# Reading a Nanobody Interface on a Receiver Domain

The target is a bacterial response regulator receiver protein. The site poses a mixed chemical problem. A helix offers greasy M88, V91 and L95 among polar or charged S92, E93 and R96. Beside it, a strand offers E101, I102, L103 and L104, with D100 in the loop before it and T111 on a neighboring helix. A binder must cover the grease without stranding the polar groups.

Every structure and outcome here is computed, not measured: a prediction model's view of the interface supplies the effect of each sequence change.

Target: MAESIRVLLIDDEVLFTESLLKVLRRRGMAVRTAPDGPTGLELLSKEESDVIVLDVRMPGMDGLATFKAIRELDPVTPVIILSGNIDMKEVSEALRMGCDEILLKPCPLDTLVTSIENAYERKCFSMDVAQKE

Starting nanobody, the first baseline: QVQLVESGGGLVQAGGSLRLSCTASGRTLSNYYMAWFRQAPGKEREFLATVNWDDEDTYYMDSVKGRFTISRDKGKNTVYLQMDSLKPEDTAVYYCTALRISQPGTIYWGQGTQVTVSS

In silico complex, binder last:
Amino acid sequence: MAESIRVLLIDDEVLFTESLLKVLRRRGMAVRTAPDGPTGLELLSKEESDVIVLDVRMPGMDGLATFKAIRELDPVTPVIILSGNIDMKEVSEALRMGCDEILLKPCPLDTLVTSIENAYERKCFSMDVAQKE
Amino acid sequence: QVQLVESGGGLVQAGGSLRLSCTASGRTLSNYYMAWFRQAPGKEREFLATVNWDDEDTYYMDSVKGRFTISRDKGKNTVYLQMDSLKPEDTAVYYCTALRISQPGTIYWGQGTQVTVSS
């Protein structure tokens, strides 16, 4: 049986994350949610994820600081930025830290599912090449 | 799919100037952010600057601000990095990248062009 893609959603919008959770689970993914950066980092310290979806515009937490902390724990796991608004500094910092993709809200749920699947496939391909050396 | 080809690298004396080019093919670059990175021997890859293809808004790291200028030419589907007042520590392989926001895709990378600054 193929492994389920393990997804961590870090986003404070409960209605959005509940809707996305249902869609991803119907597609066979194993999904965890965190309403803020500290909770997301705690979850990552306990168990790895295959793909992280991060909103950089969360109240009370600098989403770029969260991304930086994620990279300190895990330099390779794909991070998809999904945010309602993003400026030049945020784009530039996301590039600097090695995001996999930047998507703006509102984002069709099928588009996000495809992005998660593609990020996972790129991770698996890169790991397979590295293991063969 | 976007393909990126860098050119314009080479050997240059300290204090000199060099202009790098990165020509894109495969798609129009509407809604893209273009960026330059570099990687010096034994160091991690370093982000330098970004330009928004649509409105030419820019962002620079402090290490190159005032010496490097990122720009683009829509007619040639090309992004540039003008490098002035070059120092030996600017010696690196320089990479062009392309990122589209609001559609599925990945960050596309060129193969790089070598810049060597002699003292």

Residues are numbered sequentially along each chain.

## The helix face

What if two binder tyrosines lose their hydroxyls, in the mutant Y33F + Y59F? In the baseline, Y33 (CDR1) packs against target M88 and V91. Y59 (CDR2) covers M88, K89 and S92 and hydrogen-bonds E93.

Result: Predicted affinity decreases, so the baseline stays. F33 keeps its greasy contacts and adds I86 and D87, but F59 loses K89 and the bond to E93. Losing that polar partner probably contributes, though the two replacements are not separated.

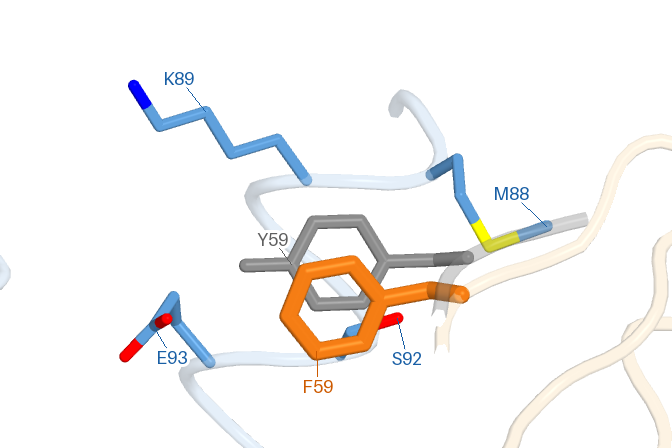
Y59F in close-up, with the old side chain gray, the new one orange and target residues M88, K89, S92 and E93 blue. The close-ups each come from a single predicted structure, whose polar contacts are dashed; only those that persist from model to model count as bonds in the text.

## The strand side

Can CDR3 be reshaped with I101L + T106G? Binder I101 packs on target V91, I102 and L104, while T106 only grazes R122.

Result: The mutant is more likely to bind, by the model, and both replacements enter the baseline. L101 keeps I102 and L104 but gives up V91. G106 lies near D100 and E101, and the S102 side chain now hydrogen-bonds the backbone of L104. That extra polar contact may help, but credit cannot be divided.

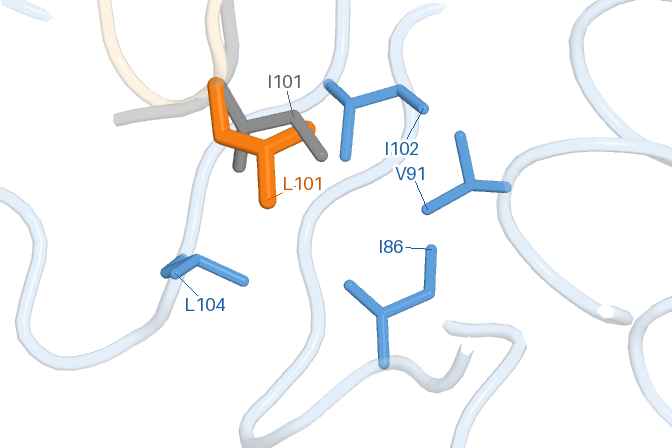
I101L in close-up, with target residues I86, V91, I102 and L104.

What does a triple replacement, L101V + Q103P + P104E, do to the same loop? L101 touches target I102 and L104, Q103 sits loosely by E101 and L103, and P104 packs on T111 and T114.

Result: Predicted affinity increases again, and all three replacements are carried forward. V101 holds the same two contacts and P103 now packs on L104, while E104 has only light contacts. S102 pairs backbone to backbone with L104 instead of I102, and G105 drops its backbone bond to E101. The added greasy contact from P103 is a plausible benefit.

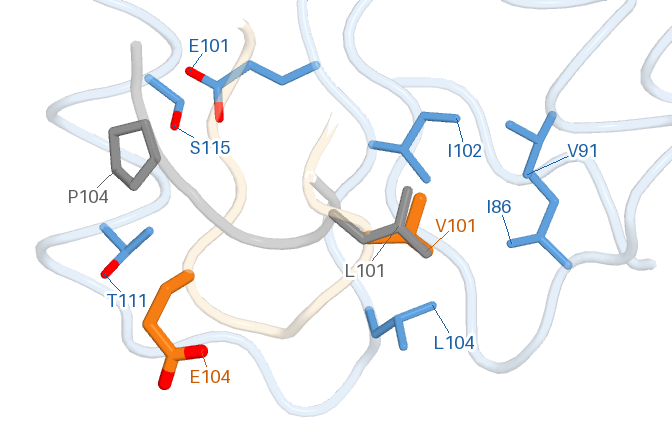
L101V and P104E in close-up, with target residues I86, V91, E101, I102, L104, T111 and S115.

## Helix and strand together

Do small extensions matter, as in D57E + S102T? Binder D57 (CDR2) packs on target M88, and S102 pairs with L104 through its backbone.

Result: Predicted affinity is essentially unchanged, so the baseline keeps D57 and S102. Both listed contacts survive. Each replacement adds one carbon while preserving the acid or the hydroxyl, which likely explains the small effect.

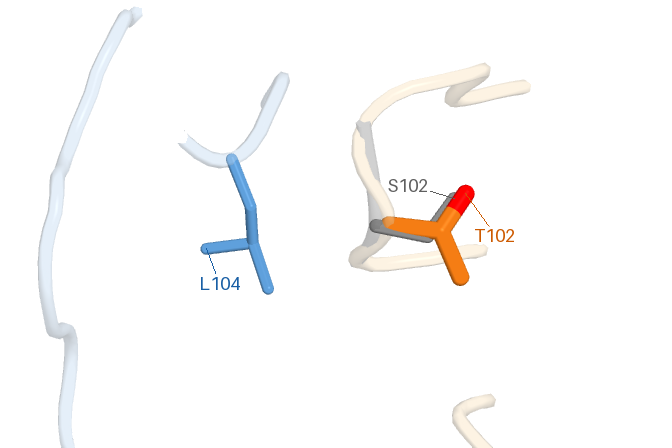
S102T in close-up, with target residue L104.

How does the interface take two acids, Y33D + P103E? Y33 lies against target M88 and V91, and P103 against L104.

Result: The mutant is far less likely to bind, by the model, and the baseline stays. Neither new side chain can be placed reliably. Negative charge set against greasy side chains is the likely problem, though either acid could dominate.

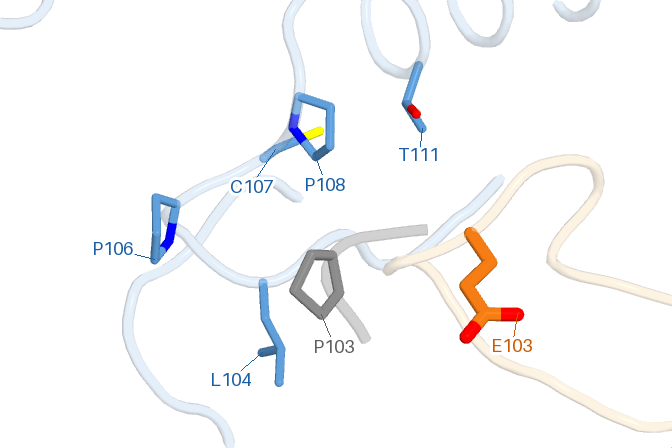
P103E, laid onto the earlier design's pose, with target residues L104, P106, C107, P108 and T111.

What if the helix-facing side chains become less polar or smaller, with Y33F + T50I + Y59S? Y33 packs on target M88 and V91, T50 touches M88 and hydrogen-bonds S92, and Y59 covers M88, K89 and S92 while bonding E93.

Result: Predicted affinity decreases sharply, and the baseline stays. F33 keeps its contacts, but I50 retains only M88 and S59 scarcely reaches the helix. The shared loss of size and hydrogen bonds probably outweighs new packing by L99 on V91 and I107 on E101.

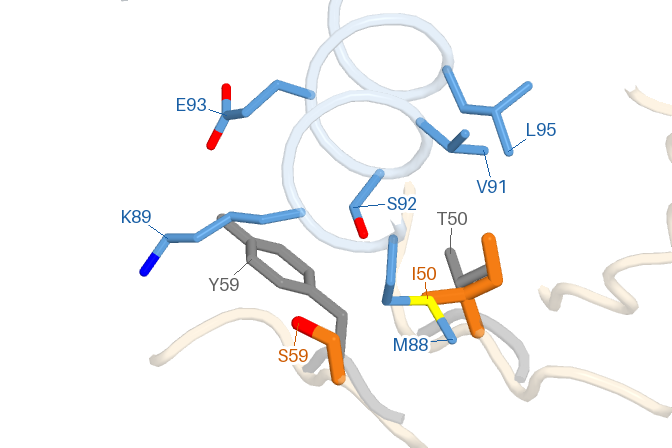
T50I and Y59S in close-up, with target residues M88, K89, V91, S92, E93 and L95.

## CDR3 and its surroundings

Can CDR3 do with less side chain, as in L99G + E104G? L99 packs on target L95 and I102; E104 lightly meets E101, L103 and T111.

Result: The model sees a mutant far less likely to bind, and the baseline stays. It offers no trustworthy placement for either glycine. Losing leucine's greasy bulk is the likelier cause, since E104 made only weak contacts.

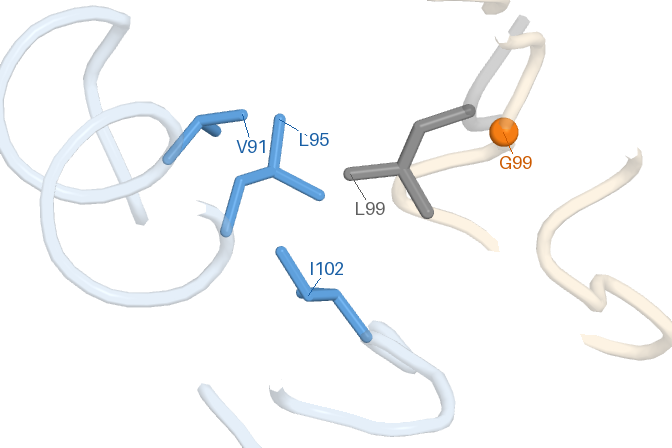
L99G in close-up, with target residues V91, L95 and I102.

Is there room for Y59W + G105F + G106K? Y59 covers target M88, K89 and S92 and bonds E93. G105 sits near E101, I102 and L103, and G106 hydrogen-bonds E101 through its backbone.

Result: Predicted affinity falls steeply, leaving the baseline as it was. None of the three new residues has a dependable position. Added bulk is a reasonable suspect, but the mutant cannot say at which position.

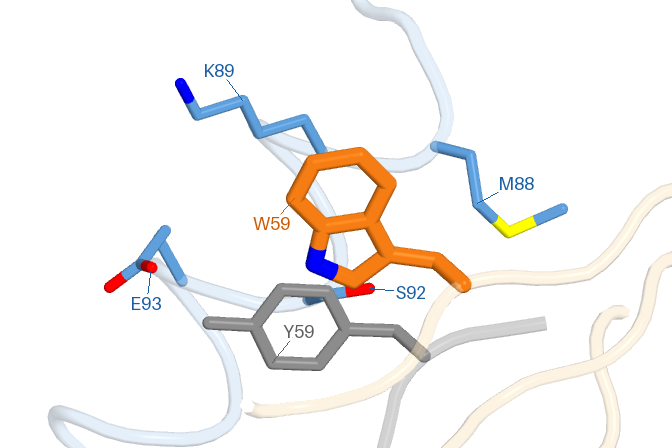
Y59W in close-up, with target residues M88, K89, S92 and E93.

What does the quadruple mutant D55S + D57E + S102T + I107H do? D55 has no steady target contact, D57 packs on target M88, S102 pairs with the L104 backbone, and I107 brushes L95, C99 and D100.

Result: Predicted affinity increases, and all four replacements join the baseline. E57 and T102 keep their contacts, while the H107 side chain hydrogen-bonds the backbone of D100. T50 moves from bonding S92 to packing on L95, and Y59 leaves K89. Since D57E + S102T alone changed little, the new polar contact from H107 is a likely contributor; D55S remains unseparated.

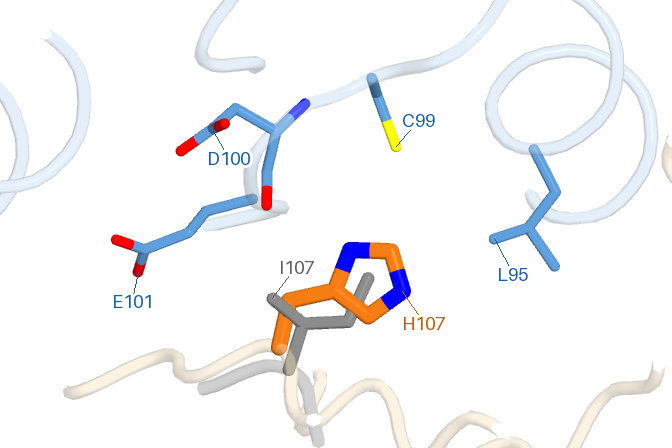
I107H in close-up, with target residues L95, C99, D100 and E101.

Will longer, greasier side chains fit in A35M + T102M? A35 (CDR1) lies close to target L95, and T102 pairs with L104 through its backbone.

Result: The mutant is much less likely to bind, by the model; the baseline stays. Neither methionine is confidently placed. Both are bulkier than what they replace, so crowding is possible.

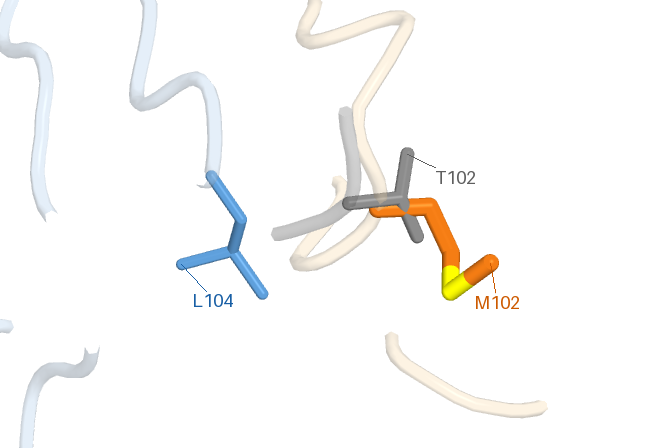
T102M, laid onto the earlier design's pose, with target residue L104.

What follows from Y33E + Y59S + L99P + G106S? Y33 packs on target M88 and V91, Y59 on S92, and L99 on L95, E101 and I102. G106 gives E101 a backbone hydrogen bond.

Result: Predicted affinity drops heavily, and the baseline stays. No new residue has a reliable pose. An acid beside M88 and V91 is again a likely liability, but four replacements share the blame.

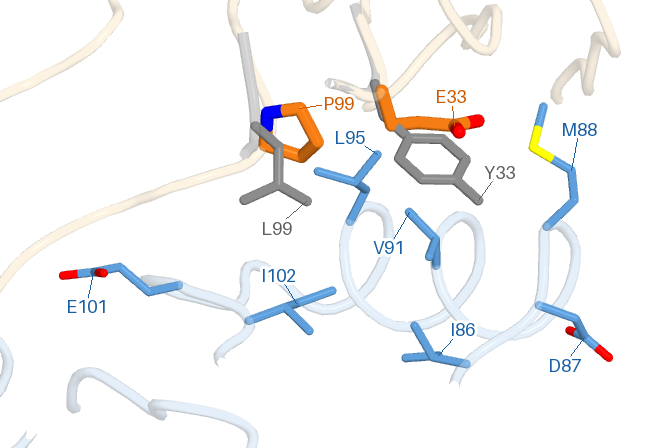
Y33E and L99P, laid onto the earlier design's pose, with target residues I86, D87, M88, V91, L95, E101 and I102.

Could more grease near the strand serve, through R100I + G105L? R100 lightly touches target I102, and G105 sits by E101, I102 and L103.

Result: The model makes this mutant far less likely to bind, so the baseline stays. I100 still only grazes I102, L105 keeps just a light touch on E101, and T102 loses its backbone pairing with L104. Leucine's bulk at a glycine position may disturb the loop.

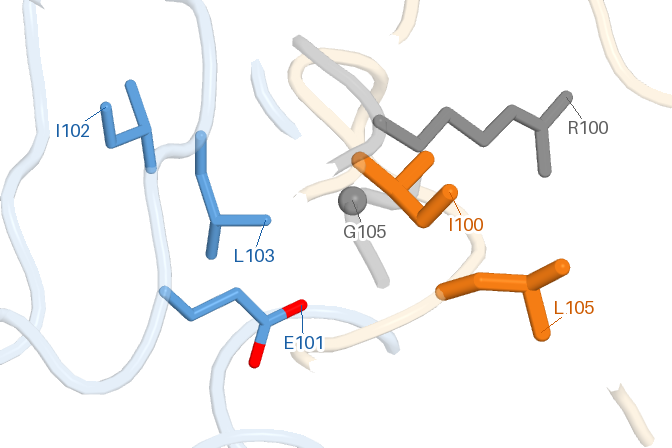
G105L and R100I in close-up, with target residues E101, I102 and L103.

## Across CDR2 and CDR3

Are two binder acids needed, or will E57Q + E104M do? E57 packs on target M88; E104 has light contacts with E101, L103 and T111.

Result: Predicted affinity hardly moves, and the baseline stays. Q57 still packs on M88, and M104 now packs on T111. Negative charge seems dispensable at these positions, unless two opposing effects cancel.

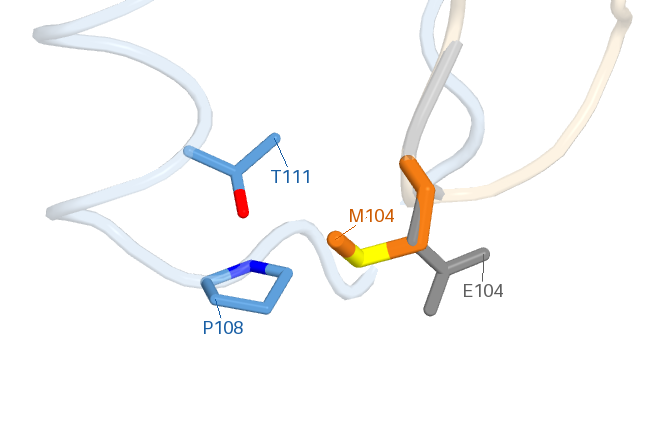
E104M in close-up, with target residues P108 and T111.

Does a long, charged side chain suit the helix, in T50R + E104D? T50 packs on target L95, and E104 makes its usual light contacts.

Result: Predicted affinity decreases, so the baseline stays. Yet R50 hydrogen-bonds S92 and the backbone of M88 while still packing on L95, N52 gains M88, and D104 remains near T111. The contacts do not explain the loss.

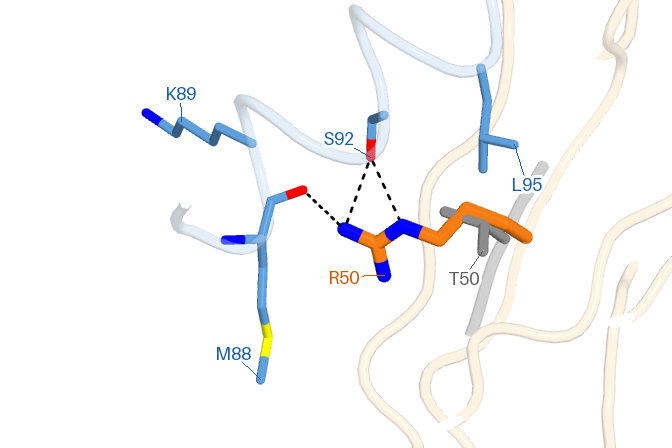
T50R in close-up, with target residues M88, K89, S92 and L95.

Can the shapes be exchanged in Y59I + L99Y + T102P? Y59 packs on target S92, L99 on L95, E101 and I102, and T102 pairs with the L104 backbone.

Result: The mutant is far less likely to bind, by the model, and the baseline stays. All three new residues lack a confident pose. Tyrosine's larger, more polar side chain may suit L99's greasy neighbors poorly, but the replacements are not separated.

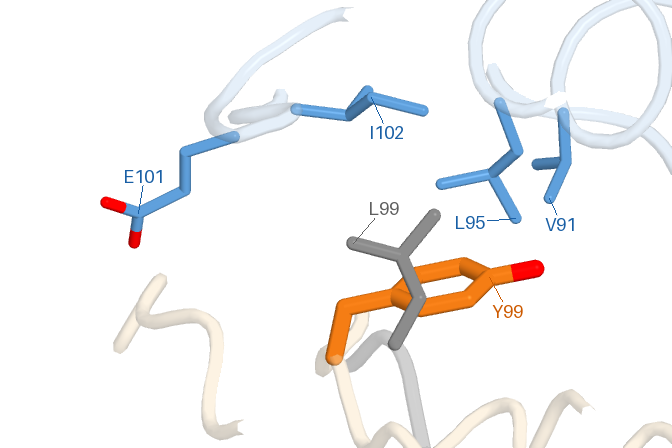
L99Y in close-up, with target residues V91, L95, E101 and I102.

The overall best is therefore the mutant that brought in H107, predicted to bind far better than the start.

Final design: QVQLVESGGGLVQAGGSLRLSCTASGRTLSNYYMAWFRQAPGKEREFLATVNWDSEETYYMDSVKGRFTISRDKGKNTVYLQMDSLKPEDTAVYYCTALRVTPEGGHYWGQGTQVTVSS

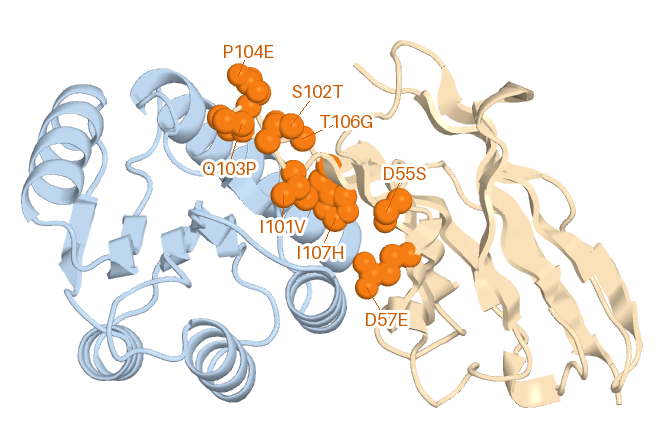
The whole final complex, with the target pale blue, the binder pale orange and side chains that differ from the start as orange spheres.

## What this target wants from a binder

The predictions favor an aromatic, uncharged residue at 33 against target M88 and V91; both mutants with an acid there fare very badly. They favor tyrosine at 59, since every mutant replacing it loses, though always alongside other changes. Threonine at 50 is also the safer choice, with the same doubt.

In CDR3, keep leucine at 99 for L95 and I102: glycine, proline and tyrosine all appear in heavily losing mutants. A medium-sized greasy residue suits 101, and proline at 103 can cover L104. Small serine or threonine suits 102, whose backbone pairs with L104. Glycines at 105 and 106 look worth keeping, and histidine at 107 can reach the backbone of D100.

Positions 57 and 104 are more forgiving: acid or neutral side chains can serve at both, though glycine at 104 appears in a losing mutant. Framework F37, F47 and M61 also touch the helix but remain untested. Above all, avoid acids against the greasy surfaces and bulk at the CDR3 glycines.